Nanobody changes against a Polynucleobacter polyketide cyclase family protein

The target is a polyketide cyclase / dehydrase and lipid transport protein from Polynucleobacter.

Target sequence: MRLIKTNIQFQAKFLSLIRVPMIFMSLPVFSQNTQHGVRTFNWIDAMKEMLLRGFHTIHSGSPVFKILFTLMALILSPYSRADQSSSPYDLKVSIDRVGAGFSIEASYIASVSQCEAYTFLTDYEDVRMTPGLIESKVKKREGNKVTIERLIEERVLLFPLRMHSVLEYTEQLNQGLNFVQTKGDSKVYSGSWRLKTGDKGVQVRYQAFLEPNSSVPKGVIEYFMKNNMQKSFENIAQAMDKNRDTLSLACR

Starting nanobody, numbered sequentially along its chain: QVQLVESGGGLVQAGGSLRLSCVVSGSISSNNLMGWYRQAPGKQRELVAAIKYGGKAVYVDSVKGRFTISKDNAKKTVYLQMNSLKPEDTADYFCNLRWWSGTYLEVWGQGTQVTVSS

Predicted starting complex, target first:
Amino acid sequence: MRLIKTNIQFQAKFLSLIRVPMIFMSLPVFSQNTQHGVRTFNWIDAMKEMLLRGFHTIHSGSPVFKILFTLMALILSPYSRADQSSSPYDLKVSIDRVGAGFSIEASYIASVSQCEAYTFLTDYEDVRMTPGLIESKVKKREGNKVTIERLIEERVLLFPLRMHSVLEYTEQLNQGLNFVQTKGDSKVYSGSWRLKTGDKGVQVRYQAFLEPNSSVPKGVIEYFMKNNMQKSFENIAQAMDKNRDTLSLACR
Amino acid sequence: QVQLVESGGGLVQAGGSLRLSCVVSGSISSNNLMGWYRQAPGKQRELVAAIKYGGKAVYVDSVKGRFTISKDNAKKTVYLQMNSLKPEDTADYFCNLRWWSGTYLEVWGQGTQVTVSS
């Protein structure tokens, strides 16, 4: 737990120390080592050695320096996907800082029935919505209340981040869900999904409040959330649309 | 690159059985959905059965009780056990894999023919 938290803090501090122009070209600045079990690339040591070799003496176009800046631009270039977005789902995502946390809102339109959308959202043990999901188990069901335990492993840059949560869902058949974290690695996590049939299909609306349990500056968290949430909701919308055939079997 | 190879099709009499296999080559995430589809001549491809990562299966009504989908994760193989075959089960059978790796991905096999004679 502390090692993961420390690594996130270092990555955030490293990114804040390198404020360079966003003219980047190529991906292969970091050689990924092959995974022979536990071998990992320590990019922290690599960056430390580049700094020690005289950061100021290489401003004239060293290939290593240009490659490093190119990688940083690819990490910090979120807008190109938004500009090129032809979203067939009319996806809208908004993230606002509210007190000690973040208000997250998203909506999209899916070409599915309201029952099919609800079936997708209530398939709690399906790993399709969360890349890196190791385990998602229904622990308890009492009427319309469902308790879920989830274990997620995500990679932040080069480091795995392991997160645990226990969520309680309150179901409103074919209309939506409310959820709240009762245990886990966030200080606060709660929200809702709402479904409403409209002229163009089912409007799916997500609303949540998240207070992270992290010492990473909130501005850095917000920046990464804005980049990642757009992609995550695009994937959710696409998964809902592309899997209509399996979802419809529950709605006959 | 991920590829799917089906096998086990053939000619069988009505009431008989066949077992289809689909072998996955390549690296995929654990968050996947594998399924069998079929396409009879002149018809659209339709879902037959699908199995989720956790092993939960779904079936179209016309095959419930006769077909069983299963998987062997160590062999990276999905199976379709088809019992009590009927002439209307005659079709090309296709393996399908859907998963997430930064984006939604889907791969189809080339198919295996099943013919059920009366």

All structures and shifts in binding here are computed predictions, unconfirmed by measurement.

In the starting binder, Ser30 grazes target Leu133, while Lys52 forms a salt bridge with target Asp123 and rests against Asp126. Does S30Y/K52H leave binding intact?

No, it is predicted to impair binding severely. Tyr30 packs against target Leu133 and hydrogen-bonds to its backbone, but His52 keeps only the Asp126 contact. Losing a positive charge beside two aspartates may outweigh anything the tyrosine adds.

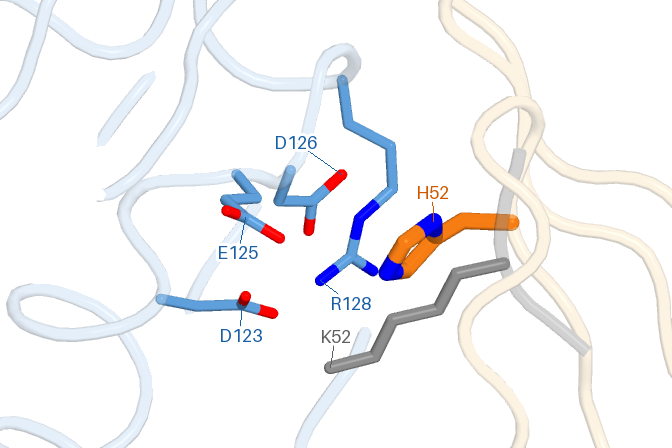
K52H near target Asp123 and Asp126, with the old side chain gray, the new one orange and target residues blue. Each close-up shows one of several predicted models, with close polar atoms joined by dashes; only those that persist from model to model count as bonds in the text.

The backbone of binder Gly102 hydrogen-bonds to target Lys231, and binder Tyr104 lies against target Gln238, Ala239 and Lys242. Does the G102A/Y104W mutant hold on more tightly?

Seemingly not; its predicted grip loosens. Ala102 has no lasting contact, and Trp104 keeps Ala239 and Lys242 but loses Gln238. Either the missing hydrogen bond or the bulkier ring could be responsible.

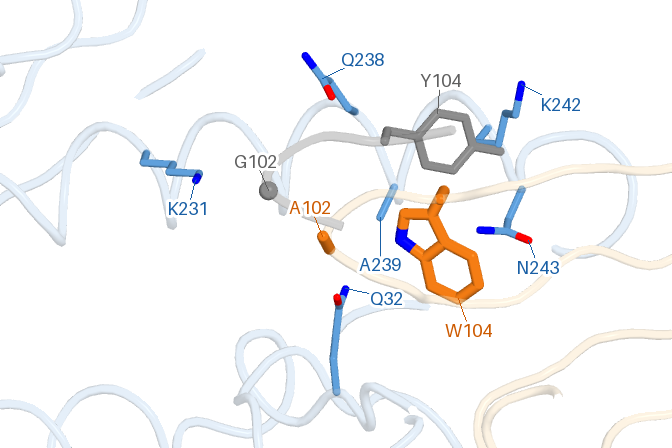
G102A/Y104W with target Lys231, Gln238, Ala239 and Lys242.

Binder Tyr53 has no steady partner, while Tyr104 sits on the target helix around Ala239. Does Y53E/Y104L bind better or worse than the current lead, still the starting design?

Worse; predicted binding drops. The nanobody adopts a different pose, with Glu53 against target Leu173 and Leu104 against target Leu249 and Ala250. Removing the ring at position 104 may release an anchor.

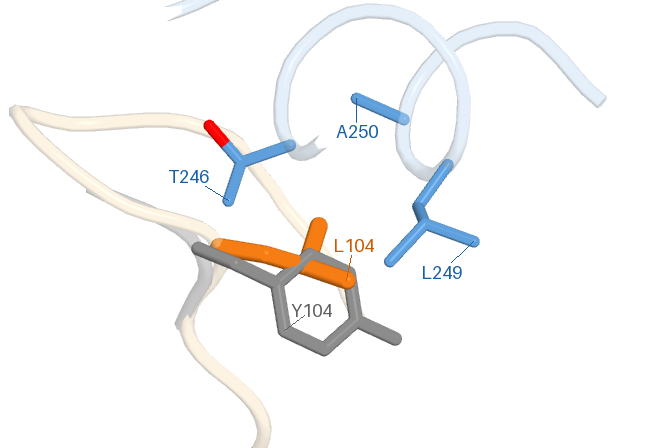
Y104L near target Thr246, Leu249 and Ala250, with the old binder laid onto the new pose.

Binder Trp100 leans on target Asn235, and Gly102 bonds to target Lys231. Would W100T/G102D strengthen, weaken or preserve binding?

It preserves it, by this computed estimate, and is not adopted. Thr100 touches target Arg128 and Pro131 and hydrogen-bonds to the Arg128 backbone, while Asp102 only brushes target Lys231 and Asn235. The new contacts may roughly repay those lost.

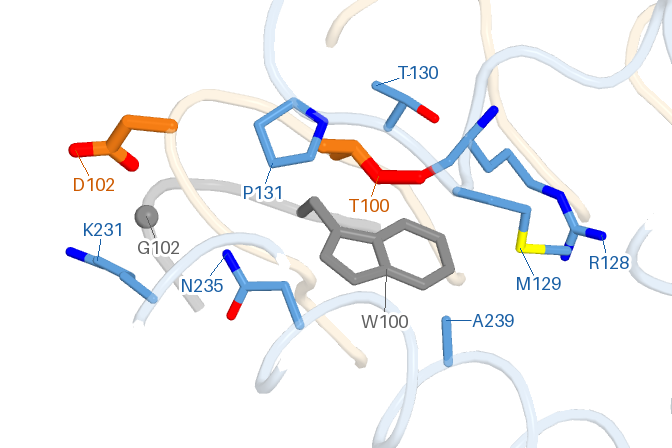
W100T/G102D with target Arg128, Pro131, Lys231 and Asn235.

Thr103, in the binder's CDR3, makes only glancing contact with target Asn235 and Gln238. Is there any binding penalty from T103G?

None; it is a predicted bonus, and this mutant becomes the current lead. Gly103 merely skims Asn235, so its contacts do not explain the gain. Glycine's flexible backbone may let the loop settle more comfortably.

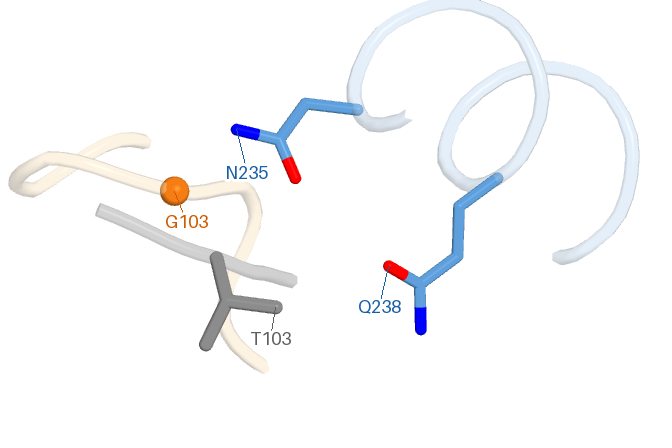
T103G beside target Asn235 and Gln238.

Neither Gly54 in the binder's CDR2 nor Trp99 in its CDR3 touches the target consistently. Is G54S/W99D worth making?

Not for binding; no change is expected, so the current lead stands. Ser54 hydrogen-bonds to target Asp126 through both backbone and side chain, while Asp99 finds no partner. As the pose shifts, the backbone of binder Tyr53 also bonds to Asp126, and binder Lys56 forms salt bridges with target Asp123 and Asp126. However, binder Asn31 and Trp100 lose packing, which may cancel these gains.

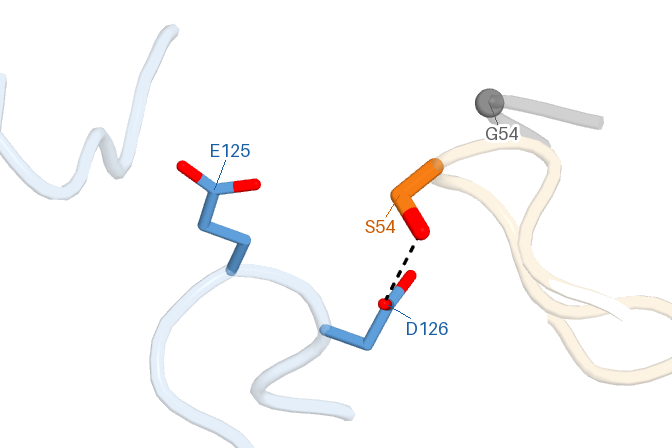
G54S beside target Glu125 and Asp126.

In the current lead, Tyr59 grazes target Leu249, while Tyr104 nestles against target Arg128, Ala239, Lys242 and Asn243, hydrogen-bonding to the last. Does Y59L/Y104N leave binding intact?

No, predicted binding is badly impaired. Leu59 still grazes Leu249, but Asn104 manages only contact with Ala239 and a hydrogen bond to the target's Asn235 backbone, and the pose shifts. Asparagine is probably too small to cover the surface that tyrosine does.

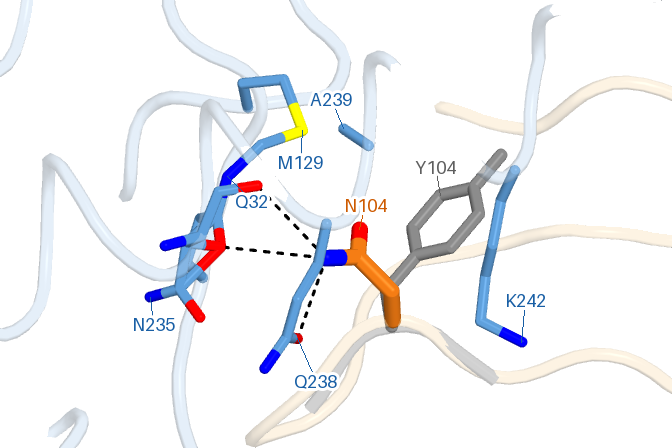
Y104N near target Asn235 and Ala239, with the old binder laid onto the new pose.

Binder Leu33, in CDR1, lightly touches target Arg128, Asn243 and Thr246, and Tyr104 has the contacts just described. Does the L33E/Y104N mutant grip the target more tightly?

Seemingly not; its modelled grip loosens greatly. Glu33 gains a salt bridge with Arg128, but Asn104 again reaches only target Asn235 and Ala239 in a shifted pose. The new charge pair apparently cannot make up for the lost aromatic packing.

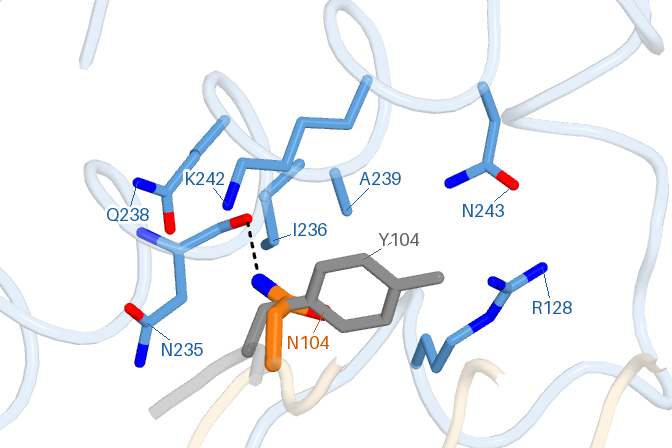
Y104N with target Arg128, Asn235, Ala239 and Asn243.

Binder Gly102 now just brushes target Asn235, while Tyr104 holds the helix around target Asn243. Does G102V/Y104N bind better or worse than the current lead?

Much worse; predicted binding drops steeply. No reliable pose emerges, so new contacts cannot be read. Y104N fares badly with each different companion, which suggests it is the shared cause.

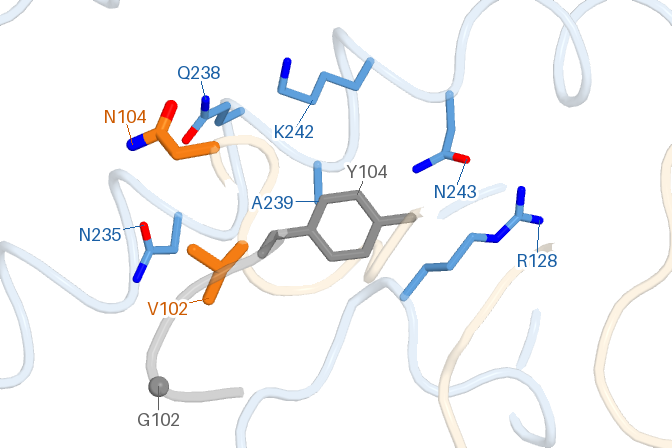
G102V/Y104N laid onto the earlier design's pose, near target Asn235, Ala239 and Asn243.

Binder Ser30 and Gly54 both lack steady target contacts in the current lead. Would S30R/G54S strengthen, weaken or preserve binding?

It strengthens it, by this prediction, and the mutant becomes the current lead. Arg30 hydrogen-bonds to the backbone of target Ile134, and Ser54 again bonds to target Asp126, as does the backbone of binder Tyr53. Binder Asn31 trades packing on target Val127 for Leu133 and a bond to the Thr130 backbone, though binder Trp100 leaves target Ala239. The richer hydrogen bonding probably helps, but neither change can be credited alone.

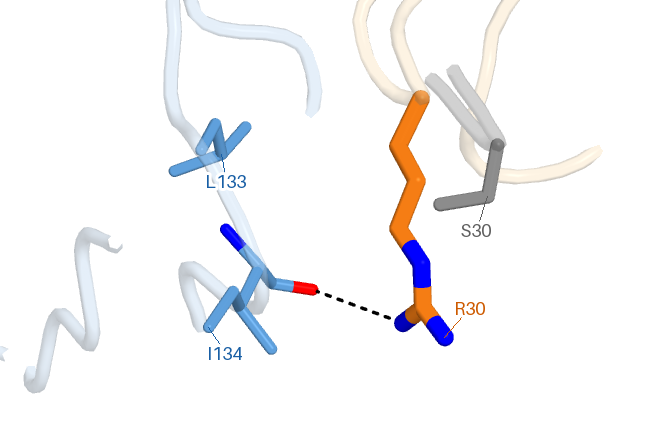
S30R beside target Leu133 and Ile134.

Binder Tyr53 now rests on target Leu133 and hydrogen-bonds to Asp126 and the Ile134 backbone, while binder Ala57 has no stable contact. Is there any binding penalty from Y53K/A57T?

None; a bonus is predicted, and both changes join the current lead. Lys53 keeps those contacts and adds packing against Ile134, while Thr57 stays unengaged. Binder Trp100 regains target Ala239, although binder Arg30 loses its Ile134 bond and nears the like-charged target Arg162. Lysine's flexible, positive chain may suit this partly hydrophobic, partly acidic patch, but its effect is not isolated.

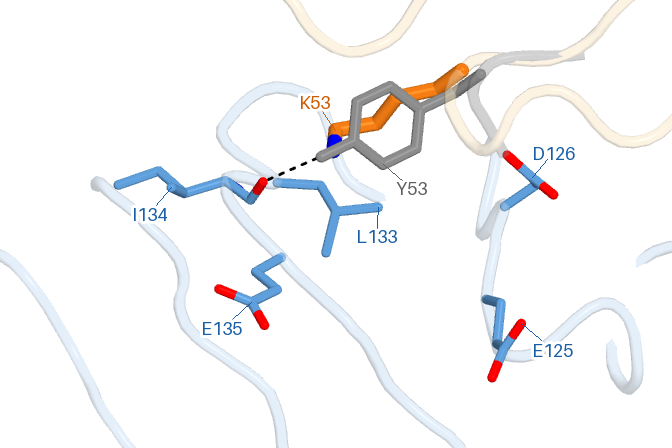
Y53K with target Asp126, Leu133, Ile134 and Glu135.

Binder Tyr104 still covers target Ala239, Lys242 and Asn243 and hydrogen-bonds to Asn243. Is Y104K worth making?

Probably not; binding is predicted to fall sharply, and the mutant cannot be placed with confidence. This lone change shows that the tyrosine itself matters in the model. Lysine lacks its ring and may be repelled by target Lys242 and Arg128.

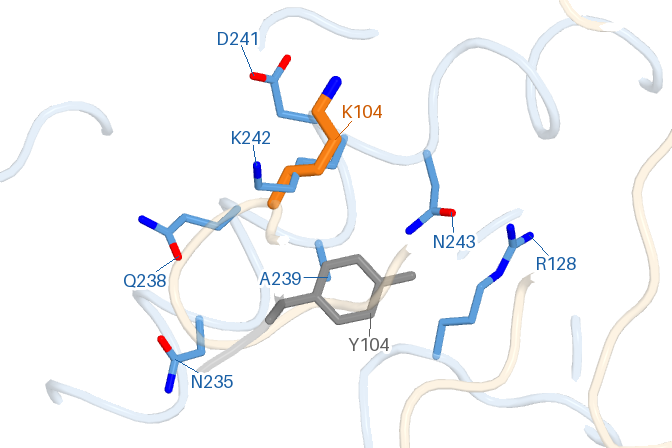
Y104K laid onto the earlier design's pose, near target Arg128, Lys242 and Asn243.

Binder Val58 sits against target Thr246 and Leu249. Binder Arg98 forms a salt bridge with target Asp245 and hydrogen-bonds to Asn243 and the Lys242 backbone. Does V58H/R98L leave binding intact?

No, computed binding suffers heavily, with no trustworthy pose. Leucine cannot reproduce arginine's polar bonds, and histidine may fit poorly in valine's place, so either could be to blame.

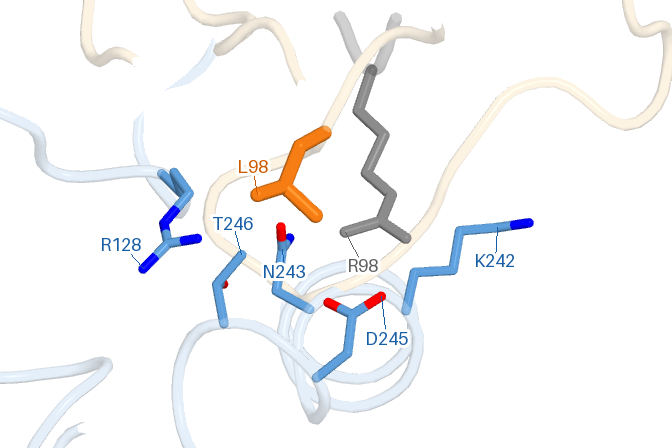
R98L laid onto the earlier design's pose, near target Lys242, Asn243 and Asp245.

Binder Ser54 hydrogen-bonds to target Asp126, while binder Glu106 only skims target Lys242. Does the S54L/E106L mutant hold on more tightly?

Seemingly not; its predicted grip is far looser and its placement uncertain. The leucines remove a hydroxyl beside Asp126 and a negative charge near Lys242, and either loss could contribute.

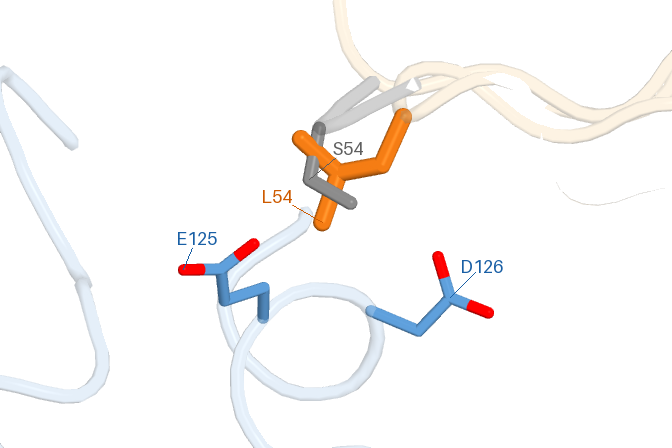
S54L beside target Glu125 and Asp126.

The best design overall carries S30R/Y53K/G54S/A57T/T103G. It is predicted to bind far better than the start, with a confidently modelled interface.

Final sequence: QVQLVESGGGLVQAGGSLRLSCVVSGSISRNNLMGWYRQAPGKQRELVAAIKKSGKTVYVDSVKGRFTISKDNAKKTVYLQMNSLKPEDTADYFCNLRWWSGGYLEVWGQGTQVTVSS

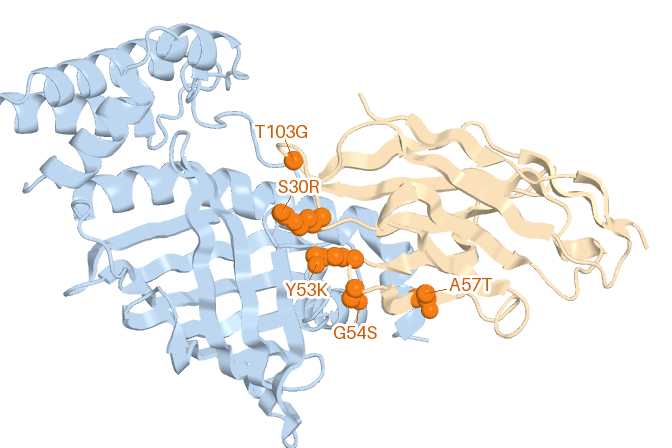
The final complex, with the target pale blue, the binder pale orange and side chains that differ from the start as orange spheres.

The predictions favor a binder that holds two parts of this target. Along the helical stretch from target Asn235 to Leu249, they favor tyrosine at binder position 104 for packing and a hydrogen bond to target Asn243, with glycine beside it at 103. Binder Arg98 and Tyr37 supply polar partners for target Asp245, while binder Leu47 and Val58 give hydrophobic cover to target Thr246 and Leu249.

Along the target's loop and strand from Asp123 to Ile134, they favor positive charges and hydrogen-bond donors. Binder Lys52 pairs with target Asp123, Lys56 with target Glu125, and Lys53 and Ser54 bond to target Asp126. Binder Asn31 bonds to the loop's backbone, and Arg30 reaches target Glu153 in the final model. Binder Trp100 spans both regions, though threonine is tolerated there alongside G102D.

The predictions argue against replacing binder Tyr104 and, less certainly because those changes come in pairs, against removing the charge at 52 or 98 or the hydroxyl at 54.